Target, Amino acid adenylation domain protein from Gammaproteobacteria: MSNDKAILPSEIEKNIISIWRTVLNNPKVSIQENFFDAGGNSLLMSKVYREIKNKMESPISIVDLFQYPTVQMLSKRISEIHAGKSSSKK

Starting nanobody, numbered sequentially along the chain: QVQLVESGGGLVQAGGSLRLSCAASRRDDSIFARAWFRQAPGKEREFVAKIGLVFGRTTYGDSVKGRFTISRDKGKNTVYLQMDSLKPEDTAVYYCAAGDRATPITGPSDYDYWGQGTQVTVSS

Co-folded model of the target and the binder:
């Protein structure tokens, strides 16, 4: 598969896990852990949301973060949003 | 710590083209943007172009818009600046930079890592 056409969830995972580990102050959080099980709460999720918007320029909503509470799930969601927008543009 | 190395500078005639490269010594997942700046003698460092590393969104300075193209090679941690329709006014030392956010940020103080620069000279 060509990386030129789509951003793979695995590429997004690297960026999201970095943000989560910083916000949670926990360098051992895995991509499969639930945010709230890893020590997160609603306040920390709001910090994650702002970091994703600023660092990645992502069009994600705060609702997406609660609906997709692992790095793996969220990264797939972000990849899907970007693919829907990117596939119609040159 | 990430090190940035520019290459591809040189002497070119007005109307010509040149391609700059900026290699990063390693991948750093806390870096979300790469940029090019330039500085002519006696002038302040001027924003040229930025690319966000996740979605590839680009921003250009007004003086280069439509003539310069920033791009990247994900596999080699390398960013490029394709410079077309060069003018004598483009003569400067070109610096690449890296920073921790991709929102449109055009100030040099927003970037944490800098290369040593490569000279571009455009003769009339």
């Amino acid at each position: 598969m060509s990386n030129d056409k789509a951003i793979l969830p695995s590429e997004i995972e690297k960026n999201i896990i970095s943000i989560w580990r910083t916000v949670l102050n926990n360098p051992k959080v895995s991509i499969q852990e639930n945010f709230f099980d890893a020590g997160g709460n609603s306040l920390l999720m709001s910090k994650v949301y702002r970091e994703i918007k600023n660092k990645m320029e992502s069009p994600i909503s705060i609702v997406d973060l609660f609906q997709y509470p692992t790095v793996q799930m969220l990264s797939k969601r972000i990849s899907e949003i970007h693919a829907g927008k990117s596939s119609s543009k040159k | 710590q990430v090190q940035l190395v520019e290459s591809g500078g040189g002497l070119v005639q007005a109307g010509g083209s040149l391609r700059l490269s900026c290699a990063a010594s390693r991948r750093d997942d806390s870096i979300f943007a790469r940029a090019w700046f330039r500085q002519a003698p006696g002038k302040e460092r001027e924003f040229v172009a930025k690319i966000g590393l996740v979605f590839g969104r680009t921003t250009y300075g007004d003086s280069v818009k439509g003539r310069f193209t920033i791009s990247r090679d994900k596999g080699k941690n390398t960013v490029y600046l394709q410079m077309d329709s060069l003018k004598p006014e483009d003569t400067a030392v070109y610096y690449c930079a890296a920073g921790d956010r991709a929102t449109p940020i055009t100030g040099p103080s927003d970037y944490d890592y800098w290369g040593q620069g490569t000279q571009v000279t455009v003769s009339s």

All structures, and the effect of every edit on binding, are computed predictions rather than measurements.

R27K+G52P+V54I is evaluated for its effect on binding, and the predicted call is strongly unfavorable. In the parent, here the starting design, CDR1 R27 lies near the like charge of target K14. In CDR2, G52 grazes target E57 and V54 rests against target M56. The candidate cannot be placed reliably on the target. Lysine keeps the positive charge, while proline may distort CDR2 and isoleucine may crowd it, but their effects cannot be separated.

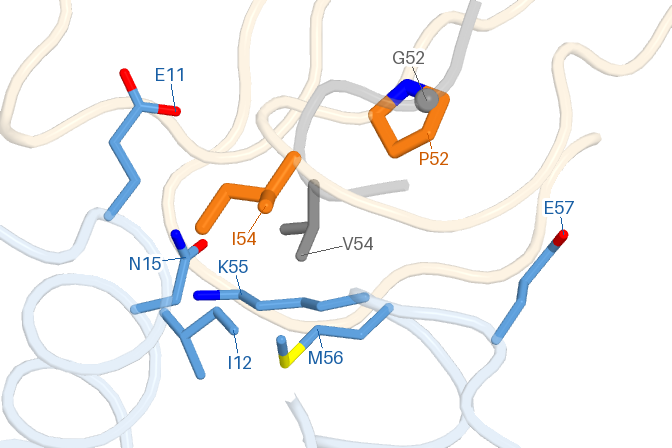
Binder edits V54I and G52P near target M56 and E57, with old side chains in gray, new ones in orange and target residues in blue. Throughout, dashed lines are the polar contacts of just the one model drawn; the discussion ignores those that don't recur across predictions.

D29R+F55V leaves the nanobody a much weaker predicted binder. D29 in CDR1 only skims target N15, whereas F55 in CDR2 sits in a largely hydrophobic patch formed by target I7, M56, S58, I78 and H82. No dependable binding mode emerges. Valine is plausibly too short to fill that patch, though the charge reversal may also contribute.

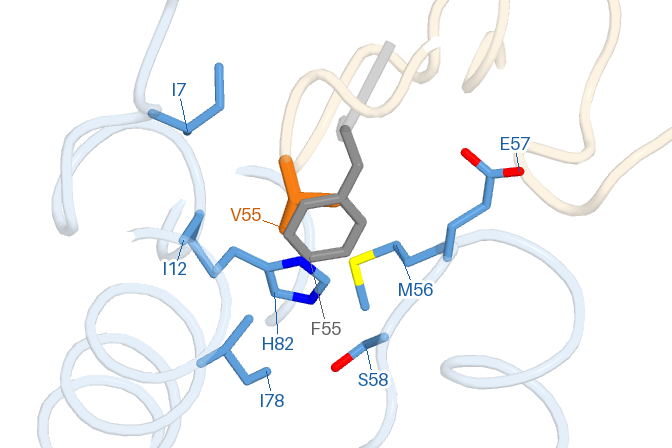
Binder edit F55V among target I7, M56, I78 and H82.

In terms of predicted binding, F32Y+R57I is an improvement over the parent. In CDR1, tyrosine keeps phenylalanine's contacts with target N15, K55 and M56. In CDR2, isoleucine still lies against target E57 but gives up arginine's hydrogen bond to its backbone. A hydroxyl may suit the ring's partly polar surroundings, and isoleucine has less flexibility to lose on binding, but the contacts offer no clear explanation. Both edits enter the parent.

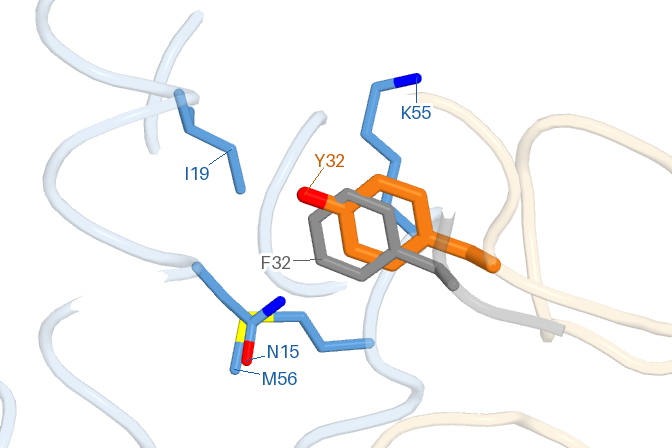
Binder edit F32Y beside target N15, K55 and M56.

The predicted affinity class for Y32W+I57S+R101S is severely compromised. The parent sets Y32 against target N15, K55 and M56 and I57 against target E57, while CDR3 R101 only brushes target N54 and K55. The new complex is too uncertain to read. The serines may remove useful packing or loop support, and the larger ring cannot be judged apart from them. The parent stays.

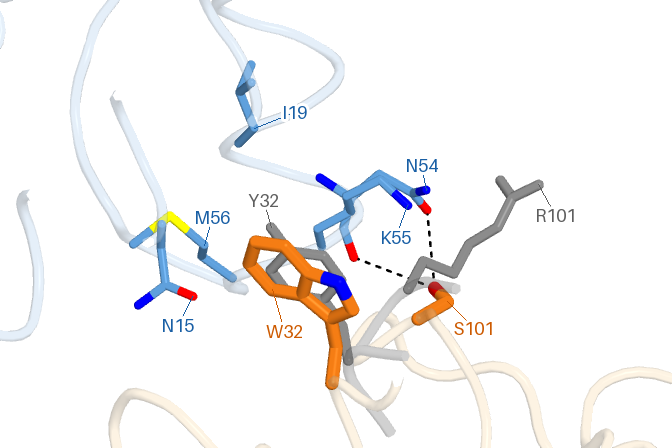
Binder edits Y32W and R101S near target N15, I19, N54 and K55.

If K50N+F55Y+I57D is made, the nanobody is expected to bind far worse. In the parent's CDR2, K50 forms a salt bridge with target E57, I57 touches the same glutamate, and F55 fills its patch, which now includes target I12. No trustworthy arrangement is found for the candidate. Removing a positive charge and adding a negative one probably repels target E57, and tyrosine may bury a hydroxyl without a partner.

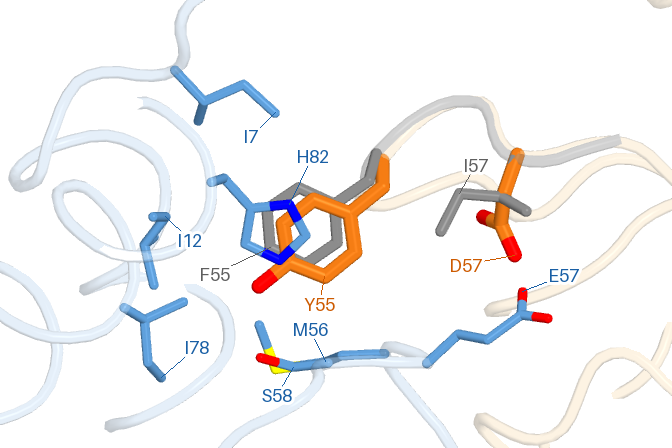
Binder edits F55Y and I57D, laid onto the parent's pose, near target I12, M56, E57 and I78.

For V54E+F55H+T103I, the computed call on binding is strongly unfavorable. Binder V54 and F55 both cover target M56 in the parent, and CDR3 T103 makes a backbone-to-backbone hydrogen bond with target N54. The candidate's position is unresolved. A backbone bond could in principle survive a side-chain swap, so the likelier cost is bringing a charge and a more polar ring onto hydrophobic surface.

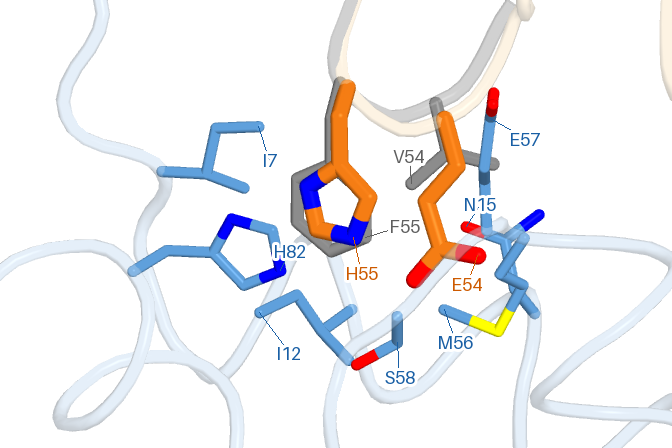
Binder edits F55H and V54E, overlaid on the parent's pose, near target I7, I12, M56 and H82.

V54T+I57T yields a far weaker binder in the prediction, with no settled placement on the target. The parent uses these side chains to contact target M56 and E57, respectively. Threonine keeps their branching and is about the size of valine, but adds a hydroxyl. This suggests that a similar shape is not enough at one or both positions.

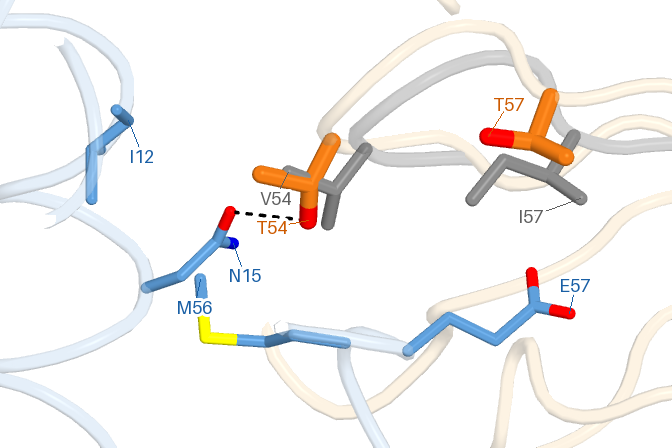
Binder edits V54T and I57T beside target M56 and E57.

In modelled binding, Y32W+A102S is a large step backward from the parent. There, Y32 meets target N15, K55 and M56, while CDR3 A102 pairs its backbone with those of target N54 and K55 and nestles against target E57. The new contacts cannot be assigned with confidence. Such a close approach may leave little room for serine's hydroxyl, although tryptophan's share of the loss is not isolated.

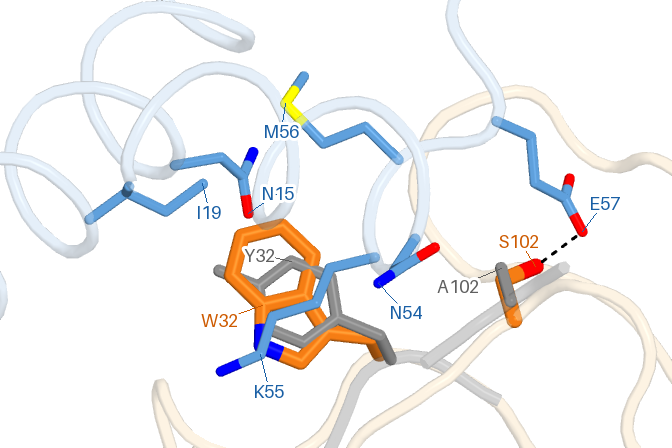
Binder edits Y32W and A102S near target N15, N54, K55 and E57.

Predicted affinity for F55Y+A102D is heavily compromised. The edits alter the parent's ring in the hydrophobic patch and its alanine beside target E57, and no reliable complex results. Aspartate could repel that glutamate and disturb the backbone pairing with target N54 and K55. Tyrosine again adds polarity to the patch, but again comes with an acidic edit that could explain the loss.

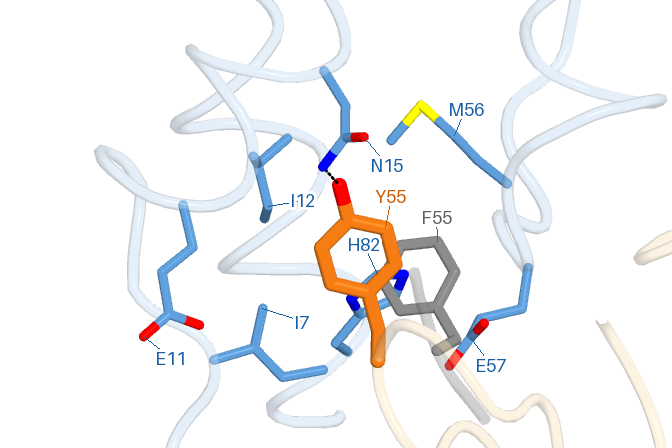
Binder edit F55Y near target I7, I12, M56 and H82.

With Y32W+P104H, the nanobody is predicted to bind better. W32 keeps the contacts with target N15, K55 and M56 and also reaches target I19. In CDR3, P104 only grazes target E57, and H104 has no lasting contact. Elsewhere, binder V54 gains contact with target N15 and binder T103 adds a hydrogen bond to target N54, while binder A102 loses its backbone bond to target K55. The larger ring's reach is a plausible benefit, though histidine may help by freeing the loop. The earlier losses with tryptophan therefore probably reflect its companion edits or loop context. Both edits are carried forward.

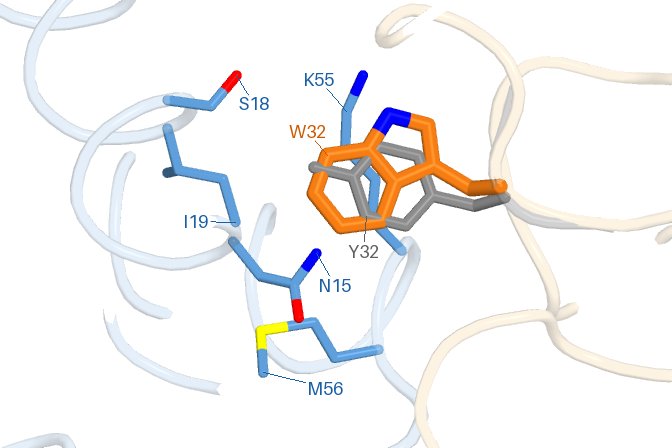
Binder edit Y32W among target N15, S18, I19, K55 and M56.

Evaluated against this parent, W32F+I57R+R101S draws a strongly unfavorable prediction. F32 touches the same target residues as tryptophan, R57 still lies on target E57, and S101 replaces a glancing contact with a hydrogen bond to the backbone of target N54. Binder D29 gains contacts with target K14 and N15, and binder D100 a salt bridge with target K55. However, binder F55 loses target I12, and both the A102 backbone bond and the added T103 hydrogen bond to target N54 disappear. Those losses may outweigh the gains, and the parent stays.

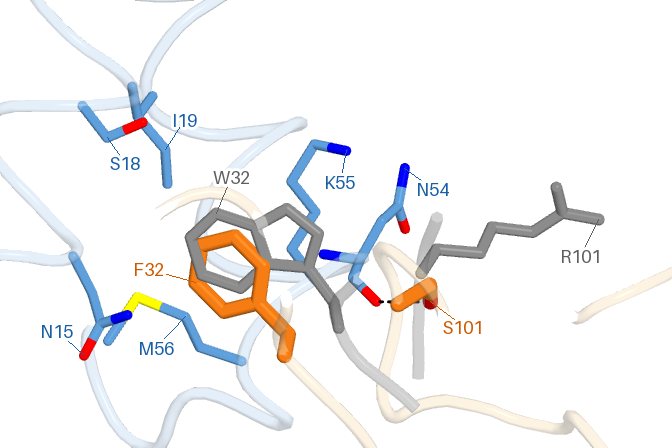
Binder edits W32F and R101S near target N15, I19, N54 and K55.

F55L+A102G leaves a much weaker predicted binder whose placement is uncertain. Leucine stays hydrophobic but lacks the flat ring that spans the patch from target I7 to H82. Glycine removes the methyl group beside target E57 and may loosen the backbone that pairs with target N54. Either could account for the drop.

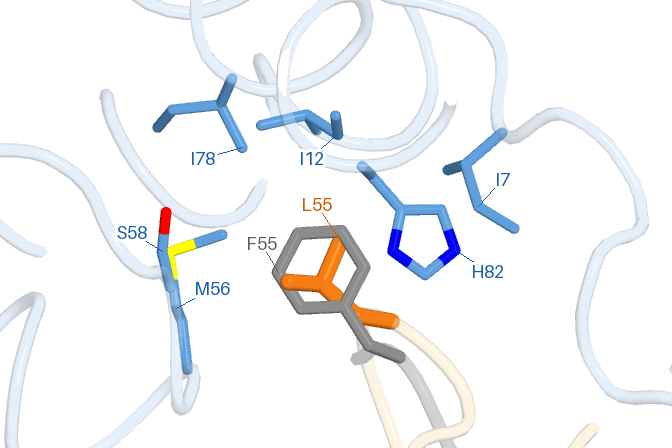
Binder edit F55L among target I7, I12, M56, I78 and H82.

For predicted binding, K50G+I57L+A102P is a major step backward. All the edited residues contact target E57 in the parent, and the candidate finds no convincing fit. Glycine cannot form the salt bridge, leucine changes the packing shape, and proline constrains the backbone and lacks an amide hydrogen, which may upset the pairing with target N54.

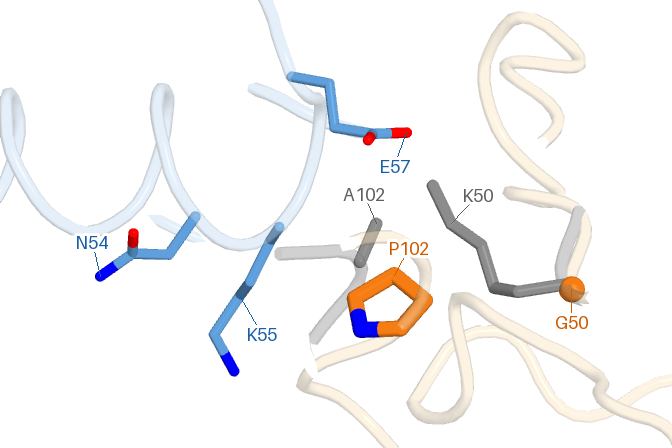
Binder edits A102P and K50G, placed on the parent's pose, near target N54, K55 and E57.

The computed affinity class for R101Q+T103R+I105V is improved. Within CDR3, Q101 brushes target N54 and K55 as lightly as arginine does, and position 105 has no persistent contact before or after. R103 retains threonine's hydrogen bonds and packing with target N54 but drops its contact with target E57. These contacts do not explain the gain, which may come from loop shape or the relocated positive charge. All three edits join the parent.

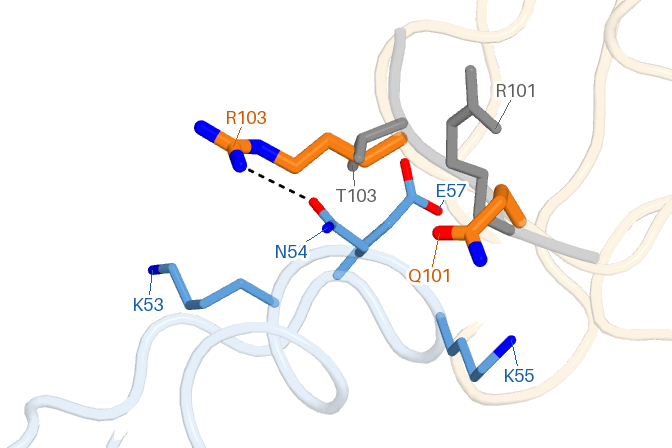
Binder edits T103R and R101Q near target K53, N54, K55 and E57.

If A102Y+R103F is made, binding is expected to be far worse. Both parent residues hydrogen-bond to the backbone of target N54, and A102 also fits against target E57. The candidate has no well-defined bound position. Adjacent aromatic rings may be too bulky to let the backbones meet.

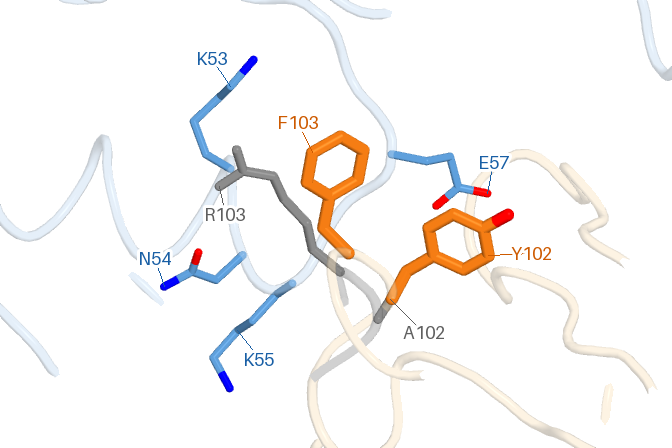
Binder edits R103F and A102Y near target K53, N54 and E57.

The predicted call for Q101S+H104P is strongly unfavorable, and the complex is left undetermined. In the parent, Q101 only skims target N54 and K55 and H104 makes no sustained contact, so direct contacts do not explain the loss. A change in CDR3 conformation is possible. Proline at 104 is compatible with earlier parents, whereas serine at 101 appears only in losing candidates, though never alone. Neither edit is kept.

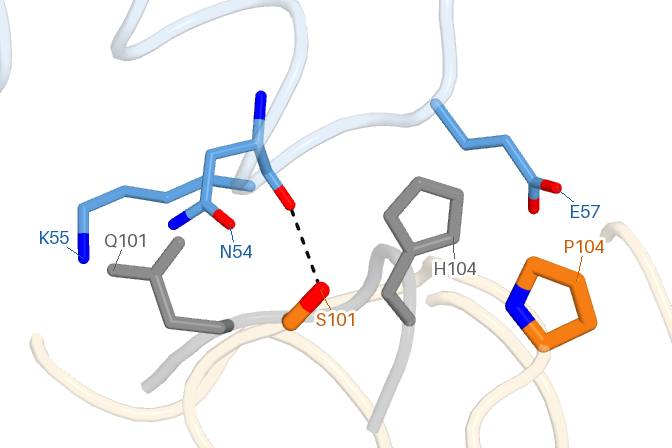
Binder edits Q101S and H104P near target N54, K55 and E57.

The best design combines F32W+R57I+R101Q+T103R+P104H+I105V. It is predicted to bind far better than the start, with a confidently modelled interface.

Final sequence: QVQLVESGGGLVQAGGSLRLSCAASRRDDSIWARAWFRQAPGKEREFVAKIGLVFGITTYGDSVKGRFTISRDKGKNTVYLQMDSLKPEDTAVYYCAAGDQARHVTGPSDYDYWGQGTQVTVSS

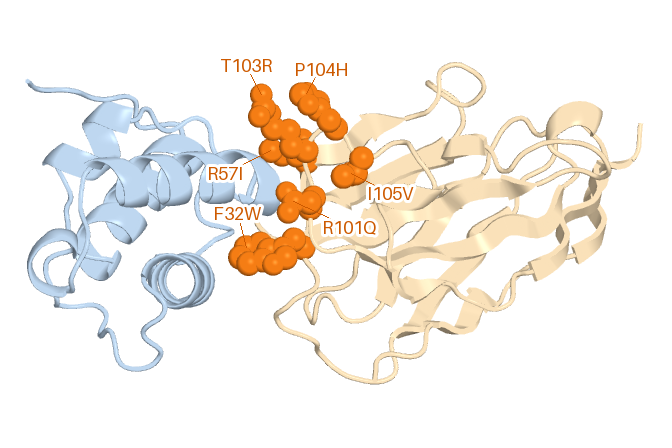
The whole final complex, with the target in pale blue, the binder in pale orange and side chains that differ from the start as orange spheres.

The predictions favor a binder that covers the hydrophobic surface around target M56 while pairing its backbone with target N54. Because edits always come in groups, preferences at single positions are inferences. The nonpolar core is binder F55 against target I7, I12, M56, S58, I78 and H82, with a compact valine at binder 54 beside it. Binder 32 suits an aromatic ring facing target N15, I19, K55 and M56, with tryptophan in the best combination.

At target E57, the favored arrangement is a lysine at binder 50 for the salt bridge, isoleucine at 57 and alanine at 102. The backbones of binder A102 and R103 hold target N54, and binder D100 makes a backbone hydrogen bond with target K55. Binder 103 accepts threonine or arginine, and positions 101 and 104 deserve care despite their scant contact.

The predictions argue against shrinking binder F55 or adding polarity at 54 and 55, placing acids near target E57, removing binder K50, replacing binder A102, and putting serine at binder 101. They favor preserving the hydrophobic core and the bonds to target N54 over adding contacts at the edge.